Side-chain substitutions in a minibinder against a DUF5063 protein

A phenylalanine on one of the target's helices lay against the long first helix of the starting binder, in a site that also held acidic loops and aromatic strand residues. The target was a DUF5063 domain-containing protein from an unclassified Acidovorax, and the binder had 81 residues. All complexes were modelled, and the binding outcomes drawn from them are predictions, not measurements.

Target sequence: MPHDVDVSPFAALARQFVAWCHAPHGEKSAGLMAQEALEQLVAVYAAGLQLQAVDFHPAPDLPDRSPEQNSRLTKNLSALPFQFYWEVLEPLSPDCRQEPGCGDLQDDFLDICNDLSEGLWLFDHGHATAAAFHWHQMFFHWGQHAANAMRVLQCFRLTHQAVSSPS

Starting binder sequence: MTELEKRSKVSKRIELIRAAFVFAILYKANGLTLEELLEYISKNFKNNPDPEELEIILEKVREFDNGKDKKEIIKEVKKEL

A model of the two together, with the target as the first chain:
Amino acid sequence: MPHDVDVSPFAALARQFVAWCHAPHGEKSAGLMAQEALEQLVAVYAAGLQLQAVDFHPAPDLPDRSPEQNSRLTKNLSALPFQFYWEVLEPLSPDCRQEPGCGDLQDDFLDICNDLSEGLWLFDHGHATAAAFHWHQMFFHWGQHAANAMRVLQCFRLTHQAVSSPS
Amino acid sequence: MTELEKRSKVSKRIELIRAAFVFAILYKANGLTLEELLEYISKNFKNNPDPEELEIILEKVREFDNGKDKKEIIKEVKKEL
């Protein structure tokens, strides 16, 4: 009996996230950009937690992404309100003297977008089980980027409000 | 921001090495040979890391496959901080 996994709801959210990454962001305020970015991360992360494990299925090789495609995406993601942030590399380690790492919010979104896009290509080409496998197996990667980004965007929202000048 | 950029590159390298170890564990459980695993990693990371970073990741996967401890591999990379 084939393993029946319906990932169409996830595919819709992944497509929304990928489309948001590629859309022109124009003259959005830092606050609006942060809010939209956070909403996109929350939607796809919550759906990612619900993905079920599936057996590995063979799939065609993914197409190469051109350097031009990556450059356009990176340039568009520069609309994010900040880039670098401090992180603790091993937060569950008892070592309280860890050197801080430095996350990159643009890289977070690029990595998530690329992982989701790879699954979307498989889904759109009739390989729904391979897409489900890809998204679930890569969740340790794109999901960690999403968790890091959500935390720091929440920090930005609170700090941005705090530095506003009330009259 | 030279210091922030330097730290960000080390953090990315550690993340990619951790990703490669997850691949190694998961795909060995699915019966891949070392060479099949290295090819899969190359295809999945060819557009994210620069070429030098990819070669380092592949080297670390080989070290892990040969029995070197994951914690020691990550500790060596952290010395660049």

Each round altered the best design so far, the incumbent, and was compared with it. Substitutions always refer to the binder.

In round 1, L26R was predicted to improve binding. The leucine, on helix 1, had only grazed target Q137, whereas the arginine hydrogen-bonded to it. A long hydrogen-bond donor probably suited this polar neighbour better, and the variant became the incumbent.

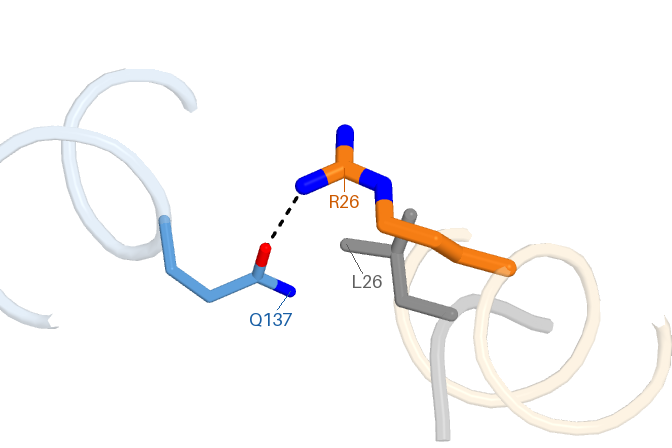
L26R beside target Q137, with the old side chain in gray, the new one in orange and target residues in blue. Each close-up shows one of several predicted models, with close polar atoms joined by dashes; the discussion ignores those that don't recur across predictions.

Round 2 tested V22L, which looked like a downgrade in the model. The valine on helix 1 had rested against target F140, but the leucine found no lasting partner, and binder S8 lost its hydrogen bond to the backbone of target C102. The larger side chain apparently fitted the ring less well.

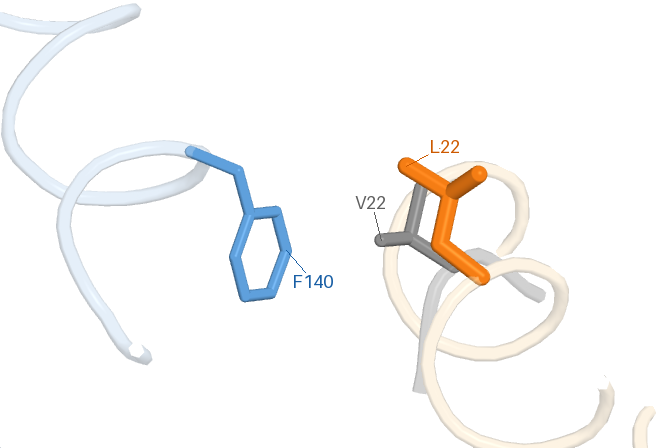
V22L with target F140.

With N47Y in round 3, predicted binding fell far below the incumbent's. This loop asparagine had lain against target R65 and bonded through its backbone to target N70; the tyrosine kept neither contact. Further off, binder R7 lost its salt bridge to target E99, and binder E15 approached the like-charged target D107 and D111. The bulky ring may have unsettled the whole pose.

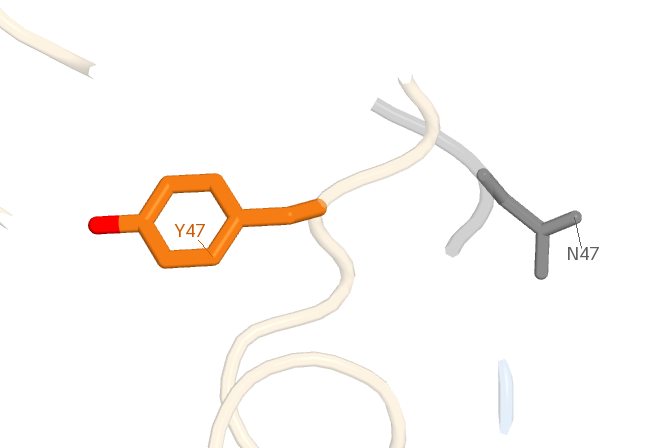
N47Y, with the old binder laid onto the new pose and no target residue near enough to draw.

The round 4 variant, S8M+K12R, was expected to bind much more loosely. On helix 1, the methionine still touched target F84 and C102 but lacked the serine's hydrogen bond. The arginine, although still positive, lost the lysine's salt bridges to target D107 and D111. Either change could have been responsible.

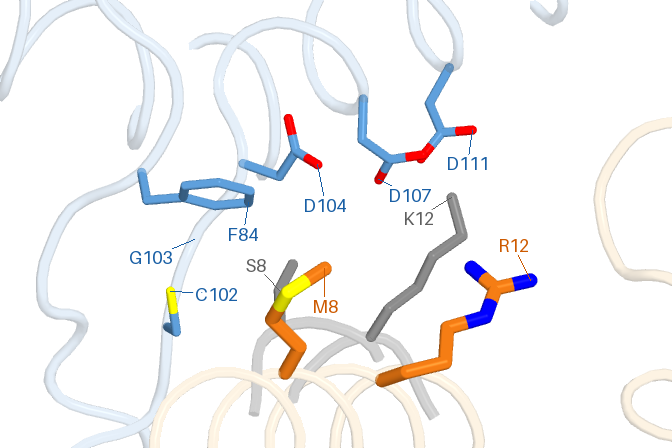
S8M+K12R with target F84, C102, D107, D111 and nearby residues.

Introduced in round 5, R18L impaired predicted binding. The helix 1 arginine had formed a salt bridge with target E90 and a hydrogen bond to the backbone of target L89. Leucine can make neither and merely brushed both residues. New packing of binder I14 and E15 against target L89 evidently did not compensate.

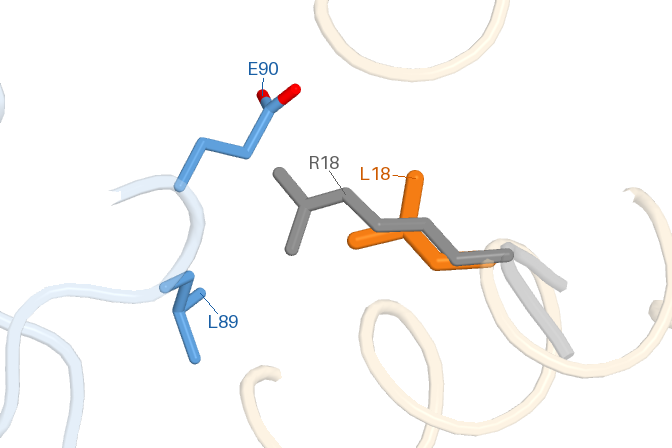
R18L with target L89 and E90.

S11M+K46F, modelled in round 6, appeared to be a severe downgrade. S11, on helix 1, had hydrogen-bonded to the backbone of target C102, while K46, on helix 2, had bonded to the backbone of target L62 and paired with target D64. Both replacements removed polar groups, but the variant could not be placed reliably, so its contacts offered no explanation.

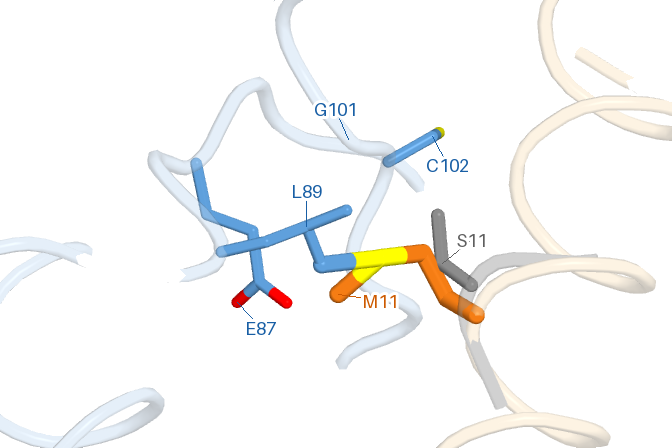
S11M with target E87, L89, G101 and C102.

For E5L in round 7, predicted binding was about level with the incumbent's. The glutamate, early in helix 1, had leaned on target F84, which the leucine hardly reached. Added hydrophobicity brought no apparent benefit, and the substitution was not kept.

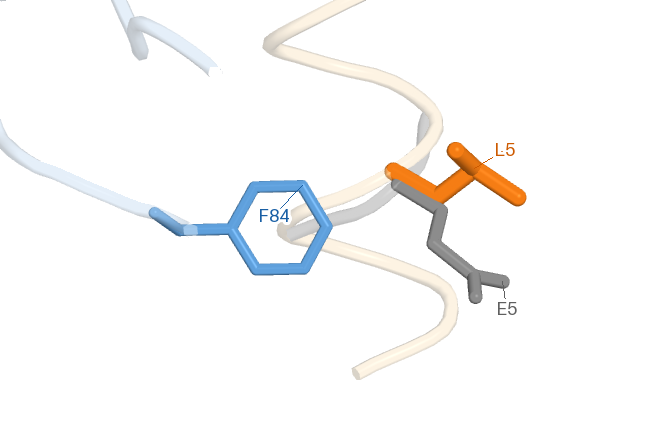
E5L with target F84.

In round 8, R18I was predicted to hold the target more loosely. The isoleucine gave up the arginine's bonds to target L89 and E90 and made no persistent contact. Together with R18L, this suggested that the position needed a positive charge or a hydrogen-bond donor.

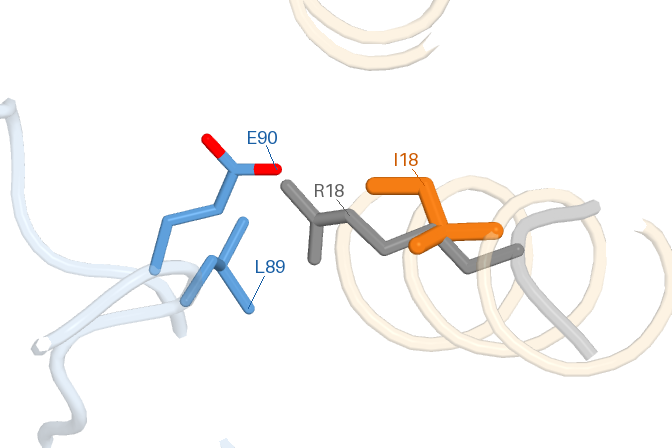
R18I with target L89 and E90.

When L4Q+I74K was introduced in round 9, computed binding weakened. The glutamine on helix 1 retained target F84 and C102 but lost the leucine's packing against W86. On helix 4, the lysine turned a glancing contact with target E90 into a salt bridge, yet binder K78 lost its own bridge to that residue. One charge pair may simply have replaced another while aromatic packing suffered.

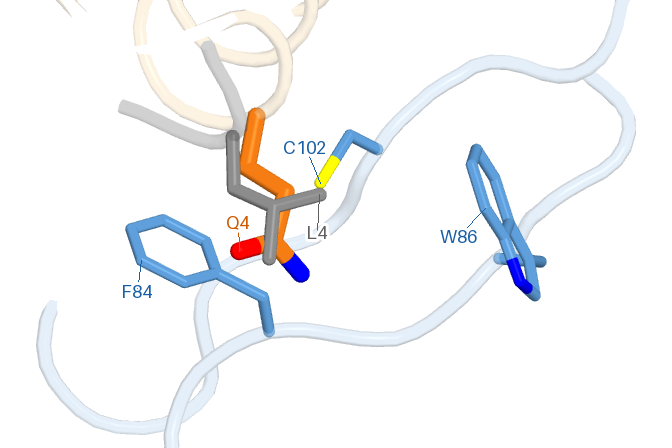
L4Q with target F84, W86 and C102.

Round 10 examined S8D+F45Y, which emerged as a large predicted downgrade. S8 had sat against target F84 and C102, and F45, on helix 2, against target M138 and H141. An aspartate near the target's acidic residues or a hydroxyl in a packed site might each be unfavorable, but no trustworthy pose was obtained to distinguish them.

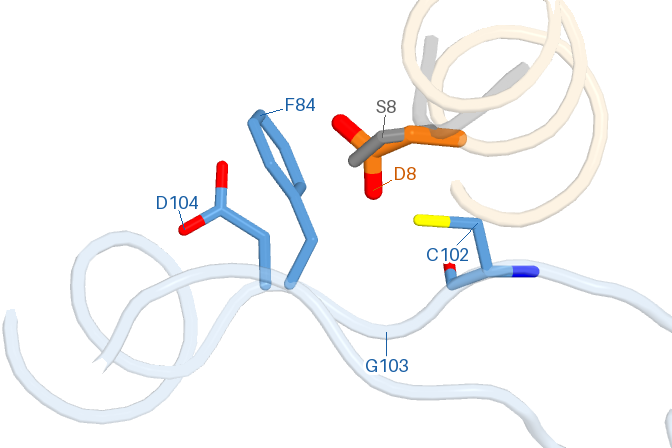
S8D with target F84, C102, G103 and D104.

With F23S+N48I in round 11, predicted binding dropped below the incumbent's. The helix 1 phenylalanine had covered target Q137 and M138, whereas the serine offered only a hydrogen bond to Q137. In the loop, isoleucine abolished the asparagine's hydrogen bond to target D111. Both losses plausibly contributed.

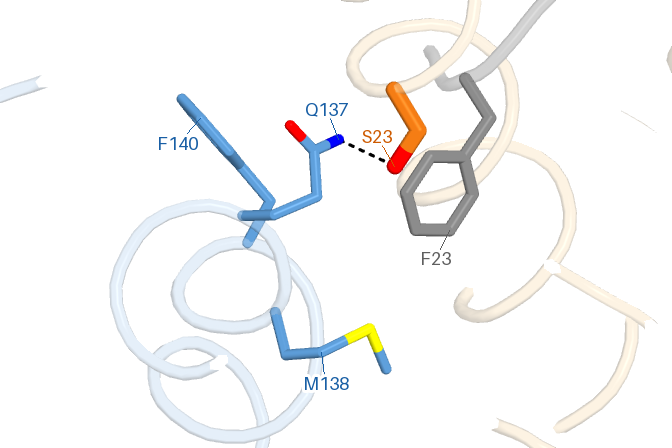
F23S with target Q137, M138 and F140.

The round 12 variant, E15Q+R18K, was expected to bind more tightly. On helix 1, the glutamate had scarcely met target Q144 and H145; the glutamine packed against both and hydrogen-bonded to H145. The lysine preserved the arginine's bonds to target L89 and E90. Removing a negative charge near an acidic surface may have helped, although neither substitution was tested alone. The S8 hydrogen bond disappeared here too, so it seemed dispensable. This variant became the incumbent.

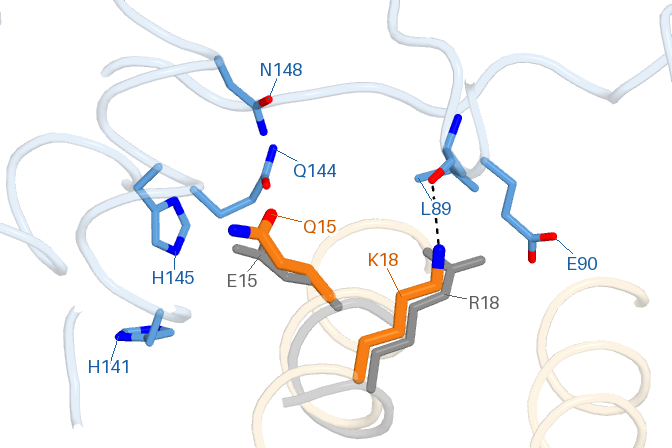
E15Q+R18K with target L89, E90, Q144, H145 and nearby residues.

Introduced together in round 13, V22I+N30M reduced predicted binding. Both lay on helix 1. The methionine packed against target F56 as the asparagine had, but the isoleucine lost target F140, as leucine had earlier. Binder Q15 also lost its bond to target H145. The pattern again suggested little tolerance for added bulk at position 22.

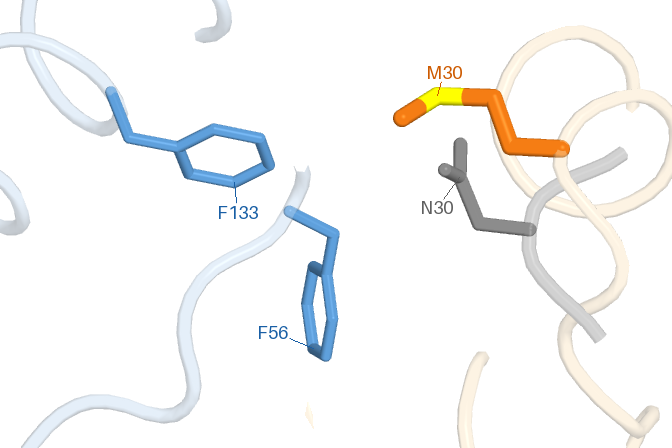
N30M with target F56 and F133.

F23T, modelled in round 14, looked like a substantial downgrade. The threonine still touched target Q137 but no longer reached M138. The salt bridges of binder R7 and K18 and the bond from binder R26 to target Q137 also vanished. The ring probably helped seat helix 1, although the contacts did not explain why this variant fell further than the one containing F23S.

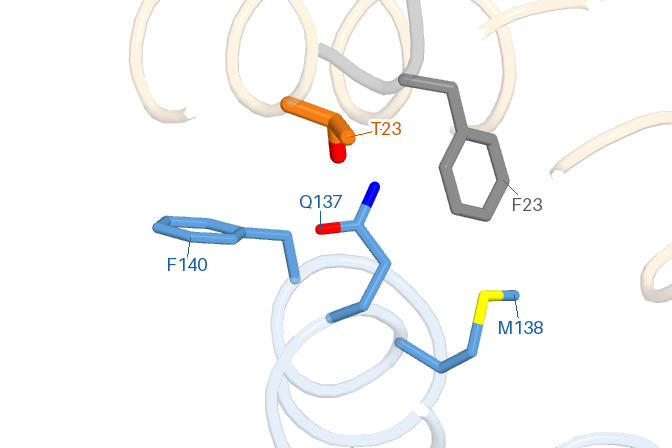
F23T with target Q137, M138 and F140.

With Q15K+K78L in round 15, predicted binding rose above the incumbent's. Position 15 gave up target H145 but gained a salt bridge to target E87, while still packing against Q144 and bonding to it through the backbone. On helix 4, the leucine exchanged the lysine's bridge to target E90 for packing against L89, leaving binder K18 paired with E90. Charge and hydrophobicity both seemed well matched, though their contributions were not separated. Both substitutions were kept.

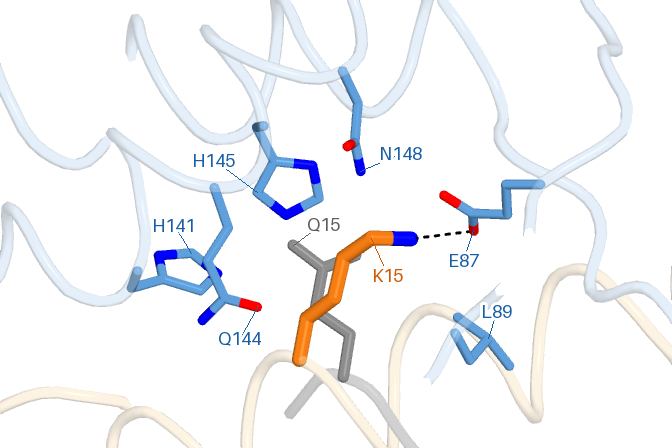
Q15K with target E87, L89, Q144, H145 and nearby residues.

This variant was the best overall. It differed from the start by E15K+R18K+L26R+K78L and was predicted to bind far better, with a confidently modelled interface.

Final binder sequence: MTELEKRSKVSKRIKLIKAAFVFAIRYKANGLTLEELLEYISKNFKNNPDPEELEIILEKVREFDNGKDKKEIIKEVLKEL

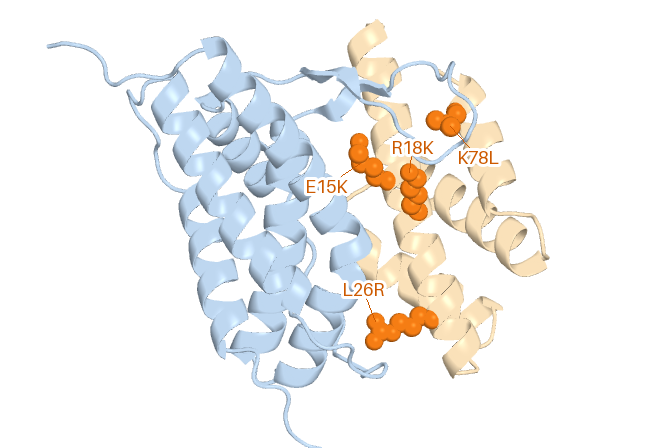
The final complex, with the target in pale blue, the binder in pale orange and side chains differing from the start as orange spheres.

Taken together, the predictions favored a binder whose first helix alternated positive charges with closely fitting hydrophobic groups. Binder R7, K12, K15 and K18 met target E99, D107 and D111, E87, and E90, respectively, while R26 hydrogen-bonded to target H136 and Q137. The clearest packing preferences were a small valine at position 22 against target F140 and a phenylalanine at 23 against Q137 and M138. Leucines at 4, against target F84 and W86, and at 78, against L89, were supported only by paired substitutions. Beyond helix 1, binder K43 and K46 paired with target D61 and D64, and the loop asparagines N47 and N48 supplied hydrogen bonds.

The predictions argued against aliphatic side chains at position 18, larger ones at 22, small polar ones at 23 and tyrosine at 47. More tentatively, they disfavored negative charge at 15 and bulk or charge in place of the serines at 8 and 11.